User: Which surface of the target, a ribonuclease P protein component from Cytophagales, does this minibinder cover? These are the starting sequences.

Target: MSAYRLPKSGRLRGQKKIQELFKRGSSFYLQPFRVVFLKTTGTEAGHQVLFSVSKRDFKKATSRNRIKRLMKEAYRLNQNHISSLPELQIAYIYTAKEWPDFSLIQEKLIESFGRLKQYVEKS

Binder: QRIVDFKLIAKTKDEAEIYRIGFMRLFRRLGVSSPLPEDSEETPEVRAKRKKISLEEISIIKLSDGTYEILLRFVFNQ

Structure prediction before any mutation:
Amino acid sequence: MSAYRLPKSGRLRGQKKIQELFKRGSSFYLQPFRVVFLKTTGTEAGHQVLFSVSKRDFKKATSRNRIKRLMKEAYRLNQNHISSLPELQIAYIYTAKEWPDFSLIQEKLIESFGRLKQYVEKS
Amino acid sequence: QRIVDFKLIAKTKDEAEIYRIGFMRLFRRLGVSSPLPEDSEETPEVRAKRKKISLEEISIIKLSDGTYEILLRFVFNQ
């Protein structure tokens, strides 16, 4: 289980940081995700990332945790795609009603990295 | 296929979200498909319609001057 954890420095934590991310961050939709991000001036050794699943569509906590684990694993395997970007705070929110399969999550996560590169250059 | 972008500038994130919500309500009434969650206002009837117009991208991007750009990207299918 610990092999799939992000390092503590890679997790977005703290109520104030999360509030600021959602209050002032940029956002875009790329089904099945809503993605929110904010360029940071932090000194962390990489991006700070949060994964969430809508309670509206997945009422059981165990269901939400399963989906979060899929997203975390996809991110862990593919985070090199955005390692060259300035440090970001990022939230990935799973907003689809359907149960995901890992292949789709990975494909769309990688696609989101292209959008992040594009939008960060603009901001 | 044709792509048409609509861009708007808002002074705050809250204002940008109000614009996005208003446009999304209008477009759902017109039957435009969307990447947003279907639990908003989309019915099975709207989803079942084969759309010649789809909304492929919705973003709110914070610009360097502190304003927010709302992008709505439409794809016209033949």

Expert: It covers an exposed strand edge and the neighbouring helices and loops, a surface rich in aromatic and basic side chains. Every structure and outcome here is computed, with no experiment behind it.

User: What does the binder mutation Glu57Lys do to complex formation?

Expert: Complex formation is predicted to be disfavoured. Glu57, on the binder's second strand, forms a salt bridge with target Arg115 and a hydrogen bond to target Tyr119. Lysine reverses the charge and may repel that arginine, though the design has no reliable pose to inspect.

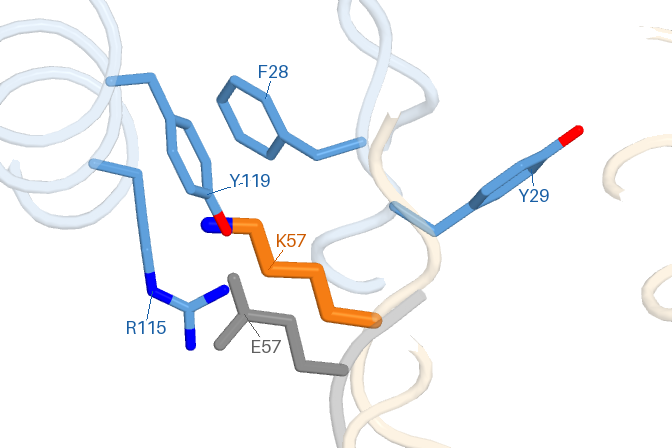
Glu57Lys overlaid on the earlier pose near target Arg115 and Tyr119, with the old side chain gray, the new one orange and target residues blue. The close-ups each come from a single predicted structure, whose polar contacts are dashed; the description keeps to bonds found in a majority of the models.

User: In which direction does Ile61Arg push binding?

Expert: Downward, in the prediction. Ile61, on the same strand, rests against target Phe37 and Tyr119. A long, charged side chain probably suits that aromatic patch poorly, but no dependable pose emerges.

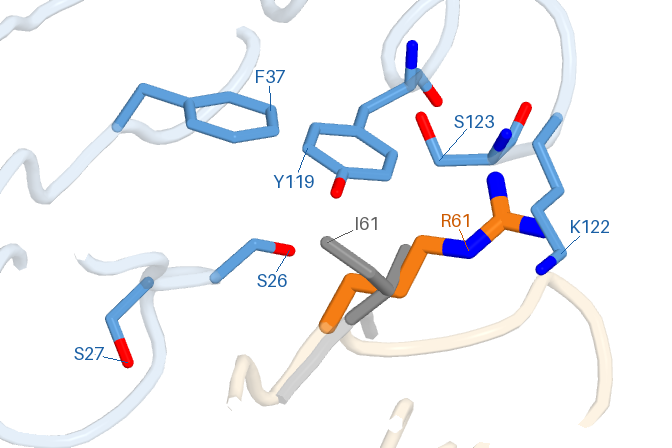
Ile61Arg overlaid on the earlier pose near target Phe37 and Tyr119.

User: Does the Arg20Lys design gain or lose affinity?

Expert: It is predicted to lose affinity. Arg20, in the binder's first helix, only grazes target Tyr29. Lysine keeps the charge, yet its pose is uncertain, and so faint a contact doesn't explain the loss.

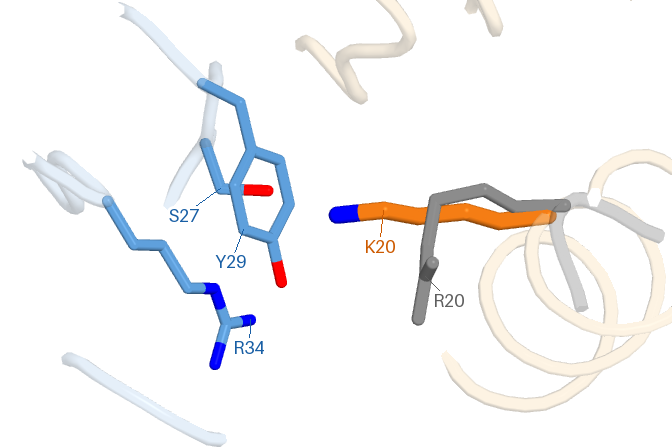
Arg20Lys overlaid on the earlier pose near target Tyr29 and Arg34.

User: How does Glu57Phe bind compared with the current lead?

Expert: More weakly, by prediction, and without a trustworthy pose. Phenylalanine can make neither glutamate's salt bridge to target Arg115 nor its hydrogen bond to Tyr119, which suggests that avoiding a positive charge is not enough.

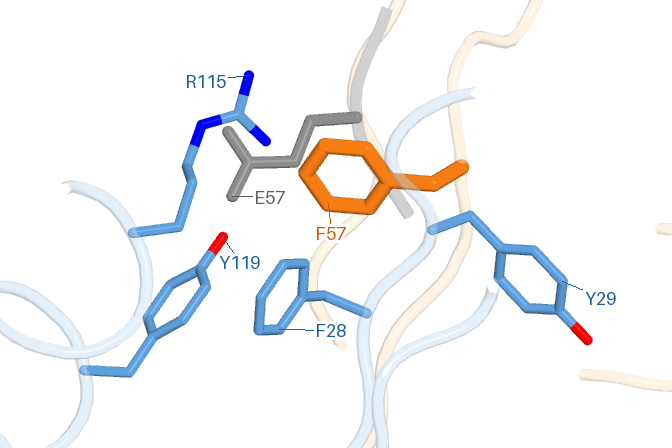
Glu57Phe overlaid on the earlier pose near target Arg115 and Tyr119.

User: Is Ile58Thr harmful or helpful to the complex?

Expert: It is predicted to be harmful. Binder Ile58 pairs with target Tyr29 through a backbone hydrogen bond, which threonine could also make. With the new pose unresolved, one can only infer that a smaller, more polar side chain supports this strand less well.

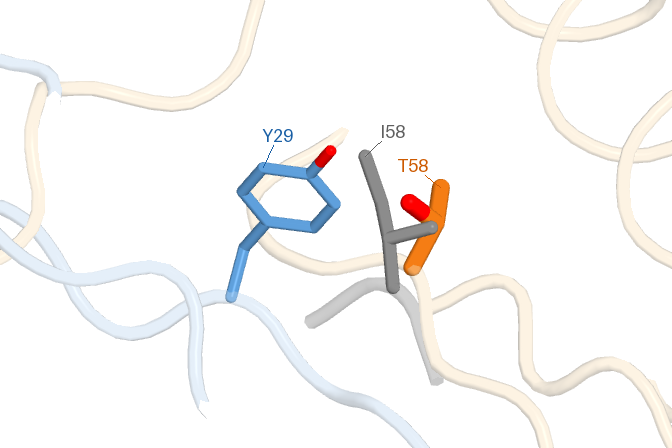
Ile58Thr overlaid on the earlier pose beside target Tyr29.

User: What is the outlook for complex formation with Ile61Tyr?

Expert: It is expected to be disfavoured. The binder cannot be placed with confidence. Tyrosine, like arginine, is larger and more polar than isoleucine, and may not fit against target Phe37 and Tyr119.

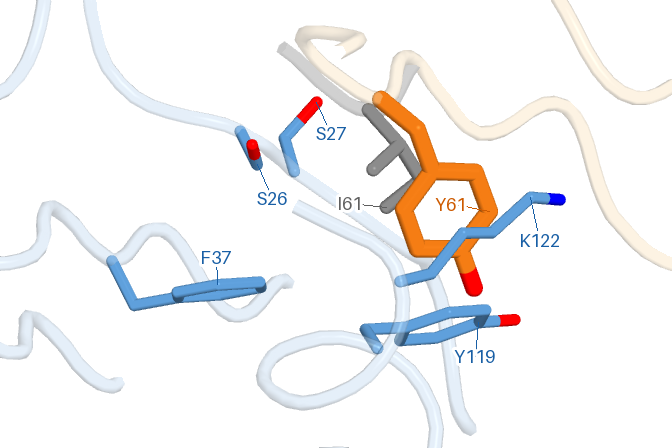
Ile61Tyr overlaid on the earlier pose near target Phe37 and Tyr119.

User: Which way does Ile58Phe move binding?

Expert: Sharply upward, by prediction, and this design becomes the current lead. Phe58 keeps the backbone bond to target Tyr29 and adds packing against it. Binder Arg20 now also packs against and hydrogen-bonds to that tyrosine, though it lies near the like-charged target Arg34. Enclosing Tyr29 seems to outweigh losing Glu57's salt bridge and binder Lys13's bond to the backbone of target Phe22.

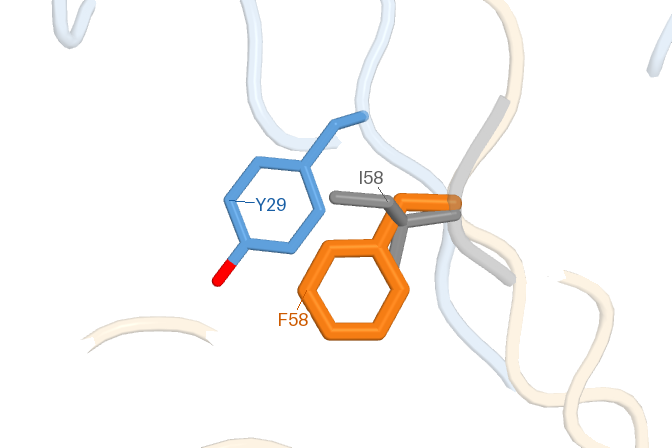
Ile58Phe beside target Tyr29.

User: Does Ser34Thr gain or lose affinity?

Expert: Neither; predicted affinity is about the same, so the lead keeps serine. Either residue in this binder loop merely brushes target Gln31. Binder Lys13 stops packing against target Lys23, at no evident cost.

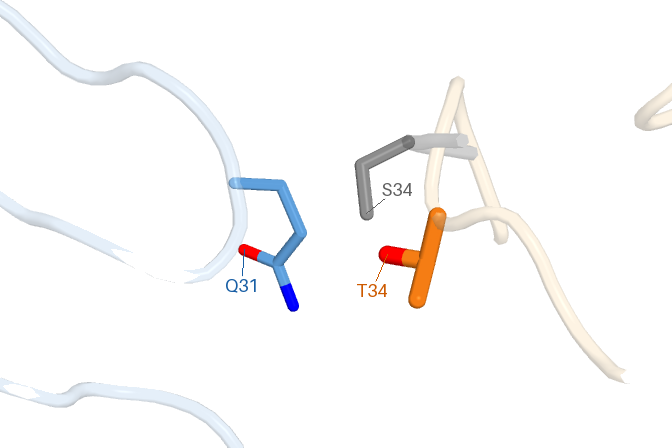
Ser34Thr beside target Gln31.

User: How does Arg20Ala compare with the current lead?

Expert: It is modelled to bind about as well, and is not kept. Alanine gives up the hydrogen bond to target Tyr29 and the packing against Tyr29 and Arg34. New contacts may compensate: binder Lys13 regains its bond to target Phe22, and binder Tyr68 packs against target Arg24.

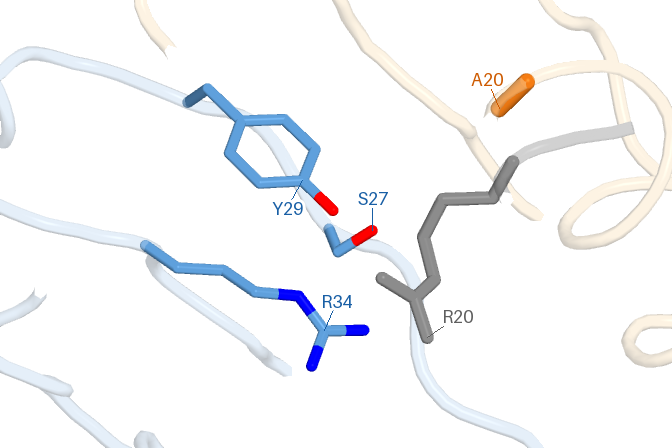
Arg20Ala near target Tyr29 and Arg34.

User: Is Ile60Phe harmful or helpful?

Expert: Helpful, in the prediction, and it joins Phe58 in the current lead. Both residues at this position on the binder's second strand make the same backbone hydrogen bond with target Ser27, so the contacts leave the gain unexplained.

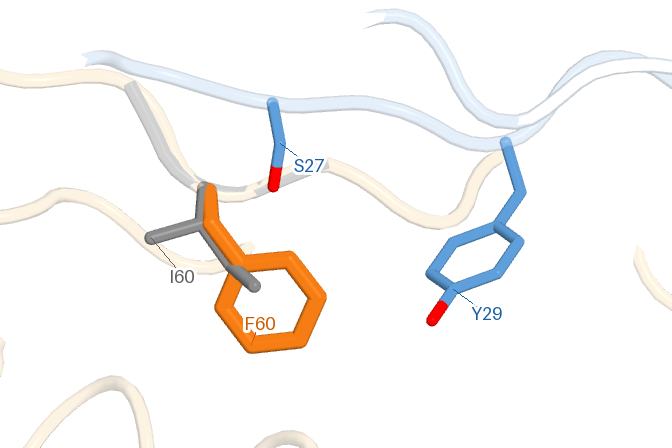
Ile60Phe near target Ser27 and Tyr29.

User: What does Arg20Pro do to complex formation?

Expert: It is predicted to be strongly disfavoured. Proline loses arginine's hold on target Tyr29 and Arg34, and binder Met24 also leaves Tyr29, although binder Leu36 moves against it. Proline may additionally distort the helix, but this design cannot separate that from losing the arginine.

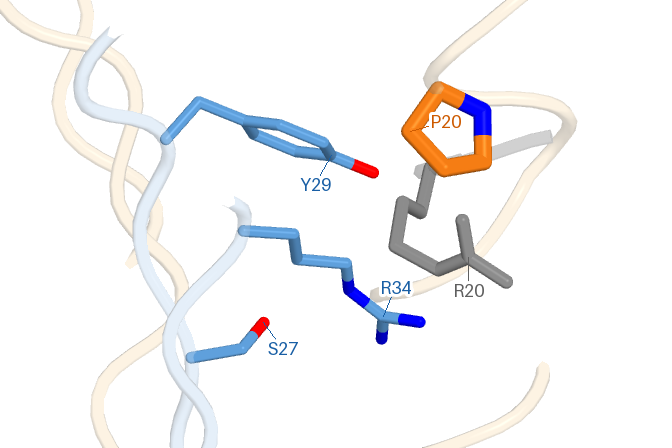
Arg20Pro near target Tyr29 and Arg34.

User: In which direction does Arg20Ala push binding on the current lead?

Expert: Steeply downward, by prediction. Arginine's contacts and Met24's packing against target Tyr29 disappear, this time without the compensating contacts from binder Lys13 and Tyr68. Since alanine suits helices, the missing side chain is the likely cause. A mutation tolerated alongside Ile60 is thus costly alongside Phe60.

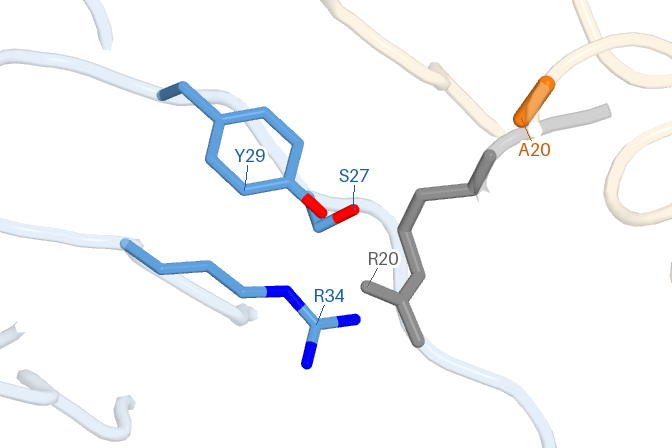
Arg20Ala near target Ser27, Tyr29 and Arg34.

User: Does Ser59Lys gain or lose affinity?

Expert: It loses a great deal of predicted affinity. Binder Ser59 nestles against target Phe28 and Tyr119. Lysine may be too long for that space and brings positive charge to an already basic surface, though no credible pose confirms either reason.

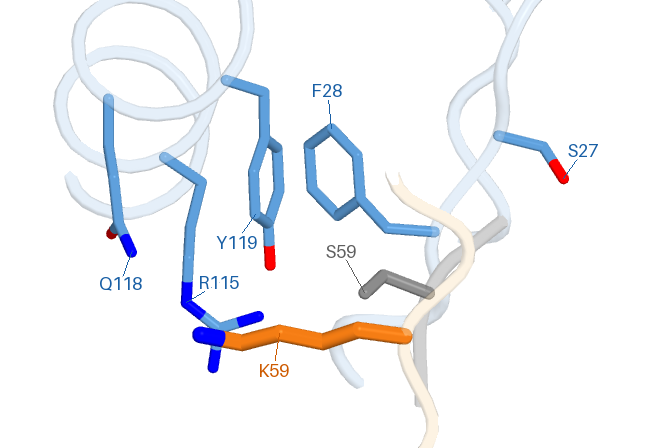
Ser59Lys overlaid on the earlier pose near target Phe28, Arg115 and Tyr119.

User: How does Tyr68Ser bind relative to the current lead?

Expert: Far more weakly, according to the model. Tyr68, on the binder's third strand, hydrogen-bonds to the backbone of target Arg24. Serine also has a hydroxyl, but makes no lasting contact, presumably because it is too short.

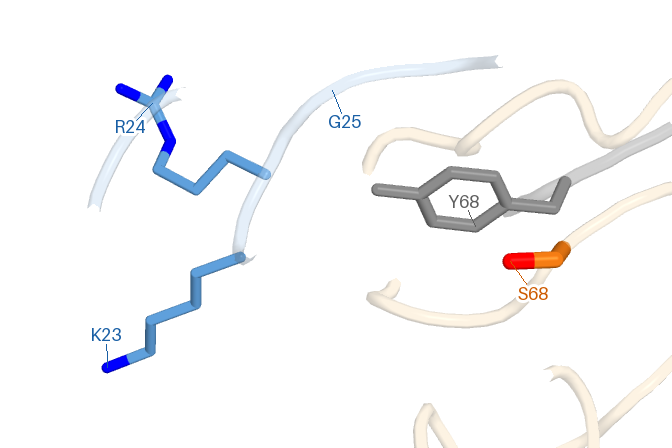
Tyr68Ser near target Lys23, Arg24 and Gly25.

User: Does Glu57Leu harm or help the complex?

Expert: It is predicted to harm it. Glutamate's hydrogen bond to target Tyr119 gives way to glancing contact with Tyr119 and Arg115, and binder Glu56 loses a backbone hydrogen bond to Arg115. Together with lysine and phenylalanine, this points to a need for a hydrogen-bond acceptor here.

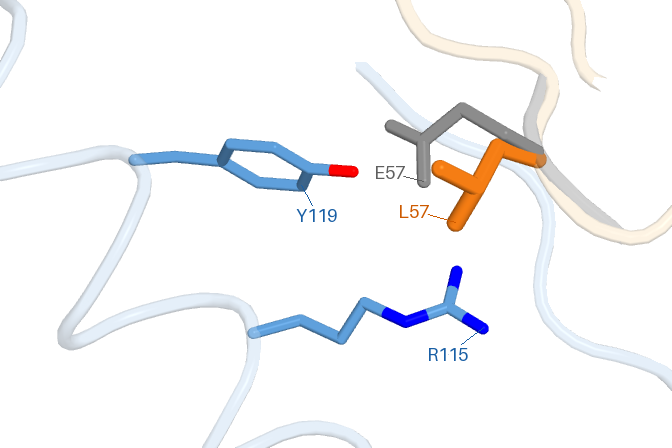
Glu57Leu near target Arg115 and Tyr119.

User: How does Glu69Lys affect complex formation?

Expert: It is expected to disfavour it. Glu69, on the binder's third strand, forms a salt bridge with target Lys122, whereas lysine finds no stable partner. Binder Leu63 also stops packing against Lys122. A new bond from binder Lys62 to the backbone of target Arg24 apparently cannot make up the difference.

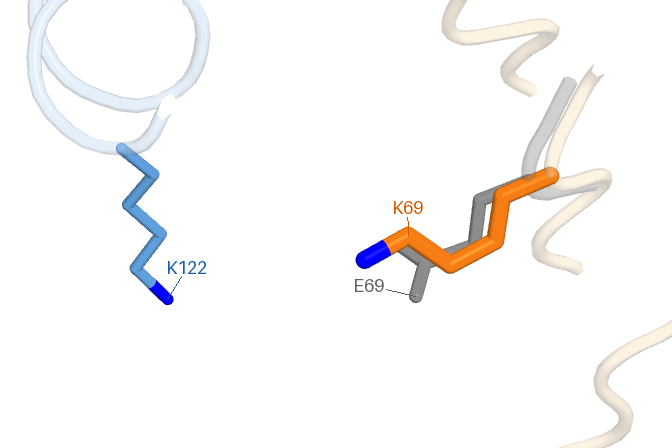
Glu69Lys beside target Lys122.

User: Which way does Ile61Glu push binding?

Expert: Far downward, in the prediction, leaving no convincing pose. Even on this basic target, an acid seems a poor substitute for isoleucine's packing against Phe37 and Tyr119. All three replacements at this position suggest a preference for something compact and nonpolar.

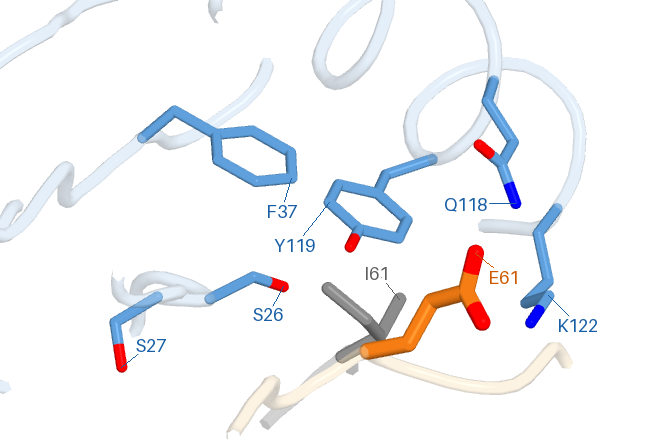
Ile61Glu overlaid on the earlier pose near target Phe37, Tyr119 and Lys122.

User: Does Met24Asp gain or lose affinity?

Expert: It gains predicted affinity and becomes the current lead. In the binder's first helix, aspartate preserves methionine's packing against target Tyr29 and adds a salt bridge with target Arg56. That may offset repulsion between Arg56 and binder Arg28, which now also hydrogen-bonds to the backbone of target Thr95.

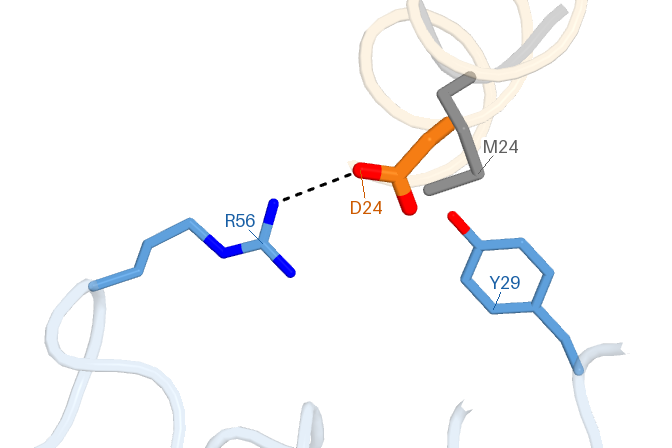
Met24Asp near target Tyr29 and Arg56.

User: How does Ser34Thr compare with this lead?

Expert: It is predicted to bind much the same, so serine stays. The binder loop trades packing against target Gln31 for a faint touch on target Glu98, suggesting that the extra methyl group matters little.

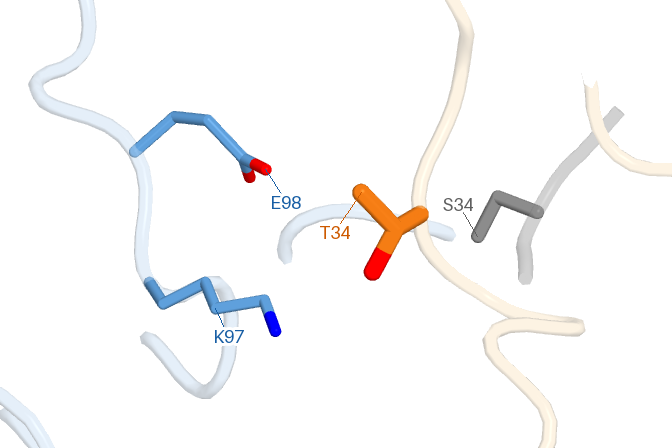
Ser34Thr near target Lys97 and Glu98, with the previous binder overlaid on the new pose.

User: Which design is best overall, and what does this target want from a binder?

Expert: The best carries Ile58Phe, Ile60Phe and Met24Asp. It has a confidently modelled interface and is predicted to bind far better than the starting design.

Final binder: QRIVDFKLIAKTKDEAEIYRIGFDRLFRRLGVSSPLPEDSEETPEVRAKRKKISLEEFSFIKLSDGTYEILLRFVFNQ

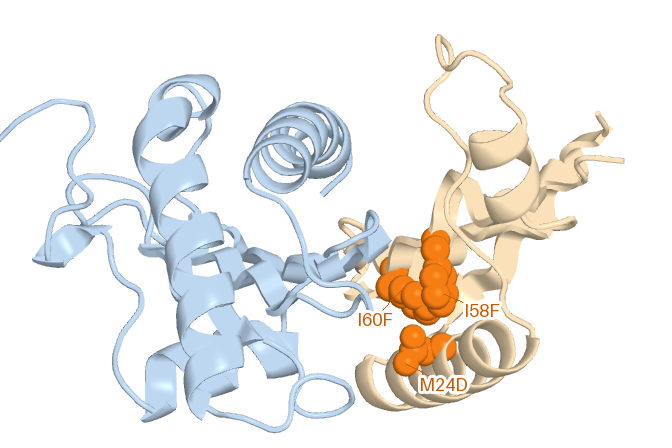
The final complex, with the target pale blue, the binder pale orange and the side chains that differ from the start as orange spheres.

The predictions favor a binder strand that pairs with the target's strand edge, through backbone bonds from binder positions 58, 60 and 62 to target Tyr29, Ser27 and Ser26. They also favor surrounding Tyr29: in the final model, binder Phe58, Phe60, Arg20 and Asp24 all pack against it.

Along the binder strand, they favor small serine at 59 and compact, hydrophobic isoleucine at 61, facing the target's aromatic residues. Tyrosine at 68 supplies the reach to bond with the backbone of target Arg24. Acids do well where they meet a basic partner: binder Asp24 with target Arg56, Glu57 with Arg115 and also Tyr119, and Glu69 with Lys122.

The predictions argue against lysine at binder positions 57, 59 and 69, nonpolar residues at 57, threonine at 58, charge or extra bulk at 61, and shortening Tyr68. Binder position 34 accepts serine or threonine, while Arg20 is best retained, especially once Phe60 is present.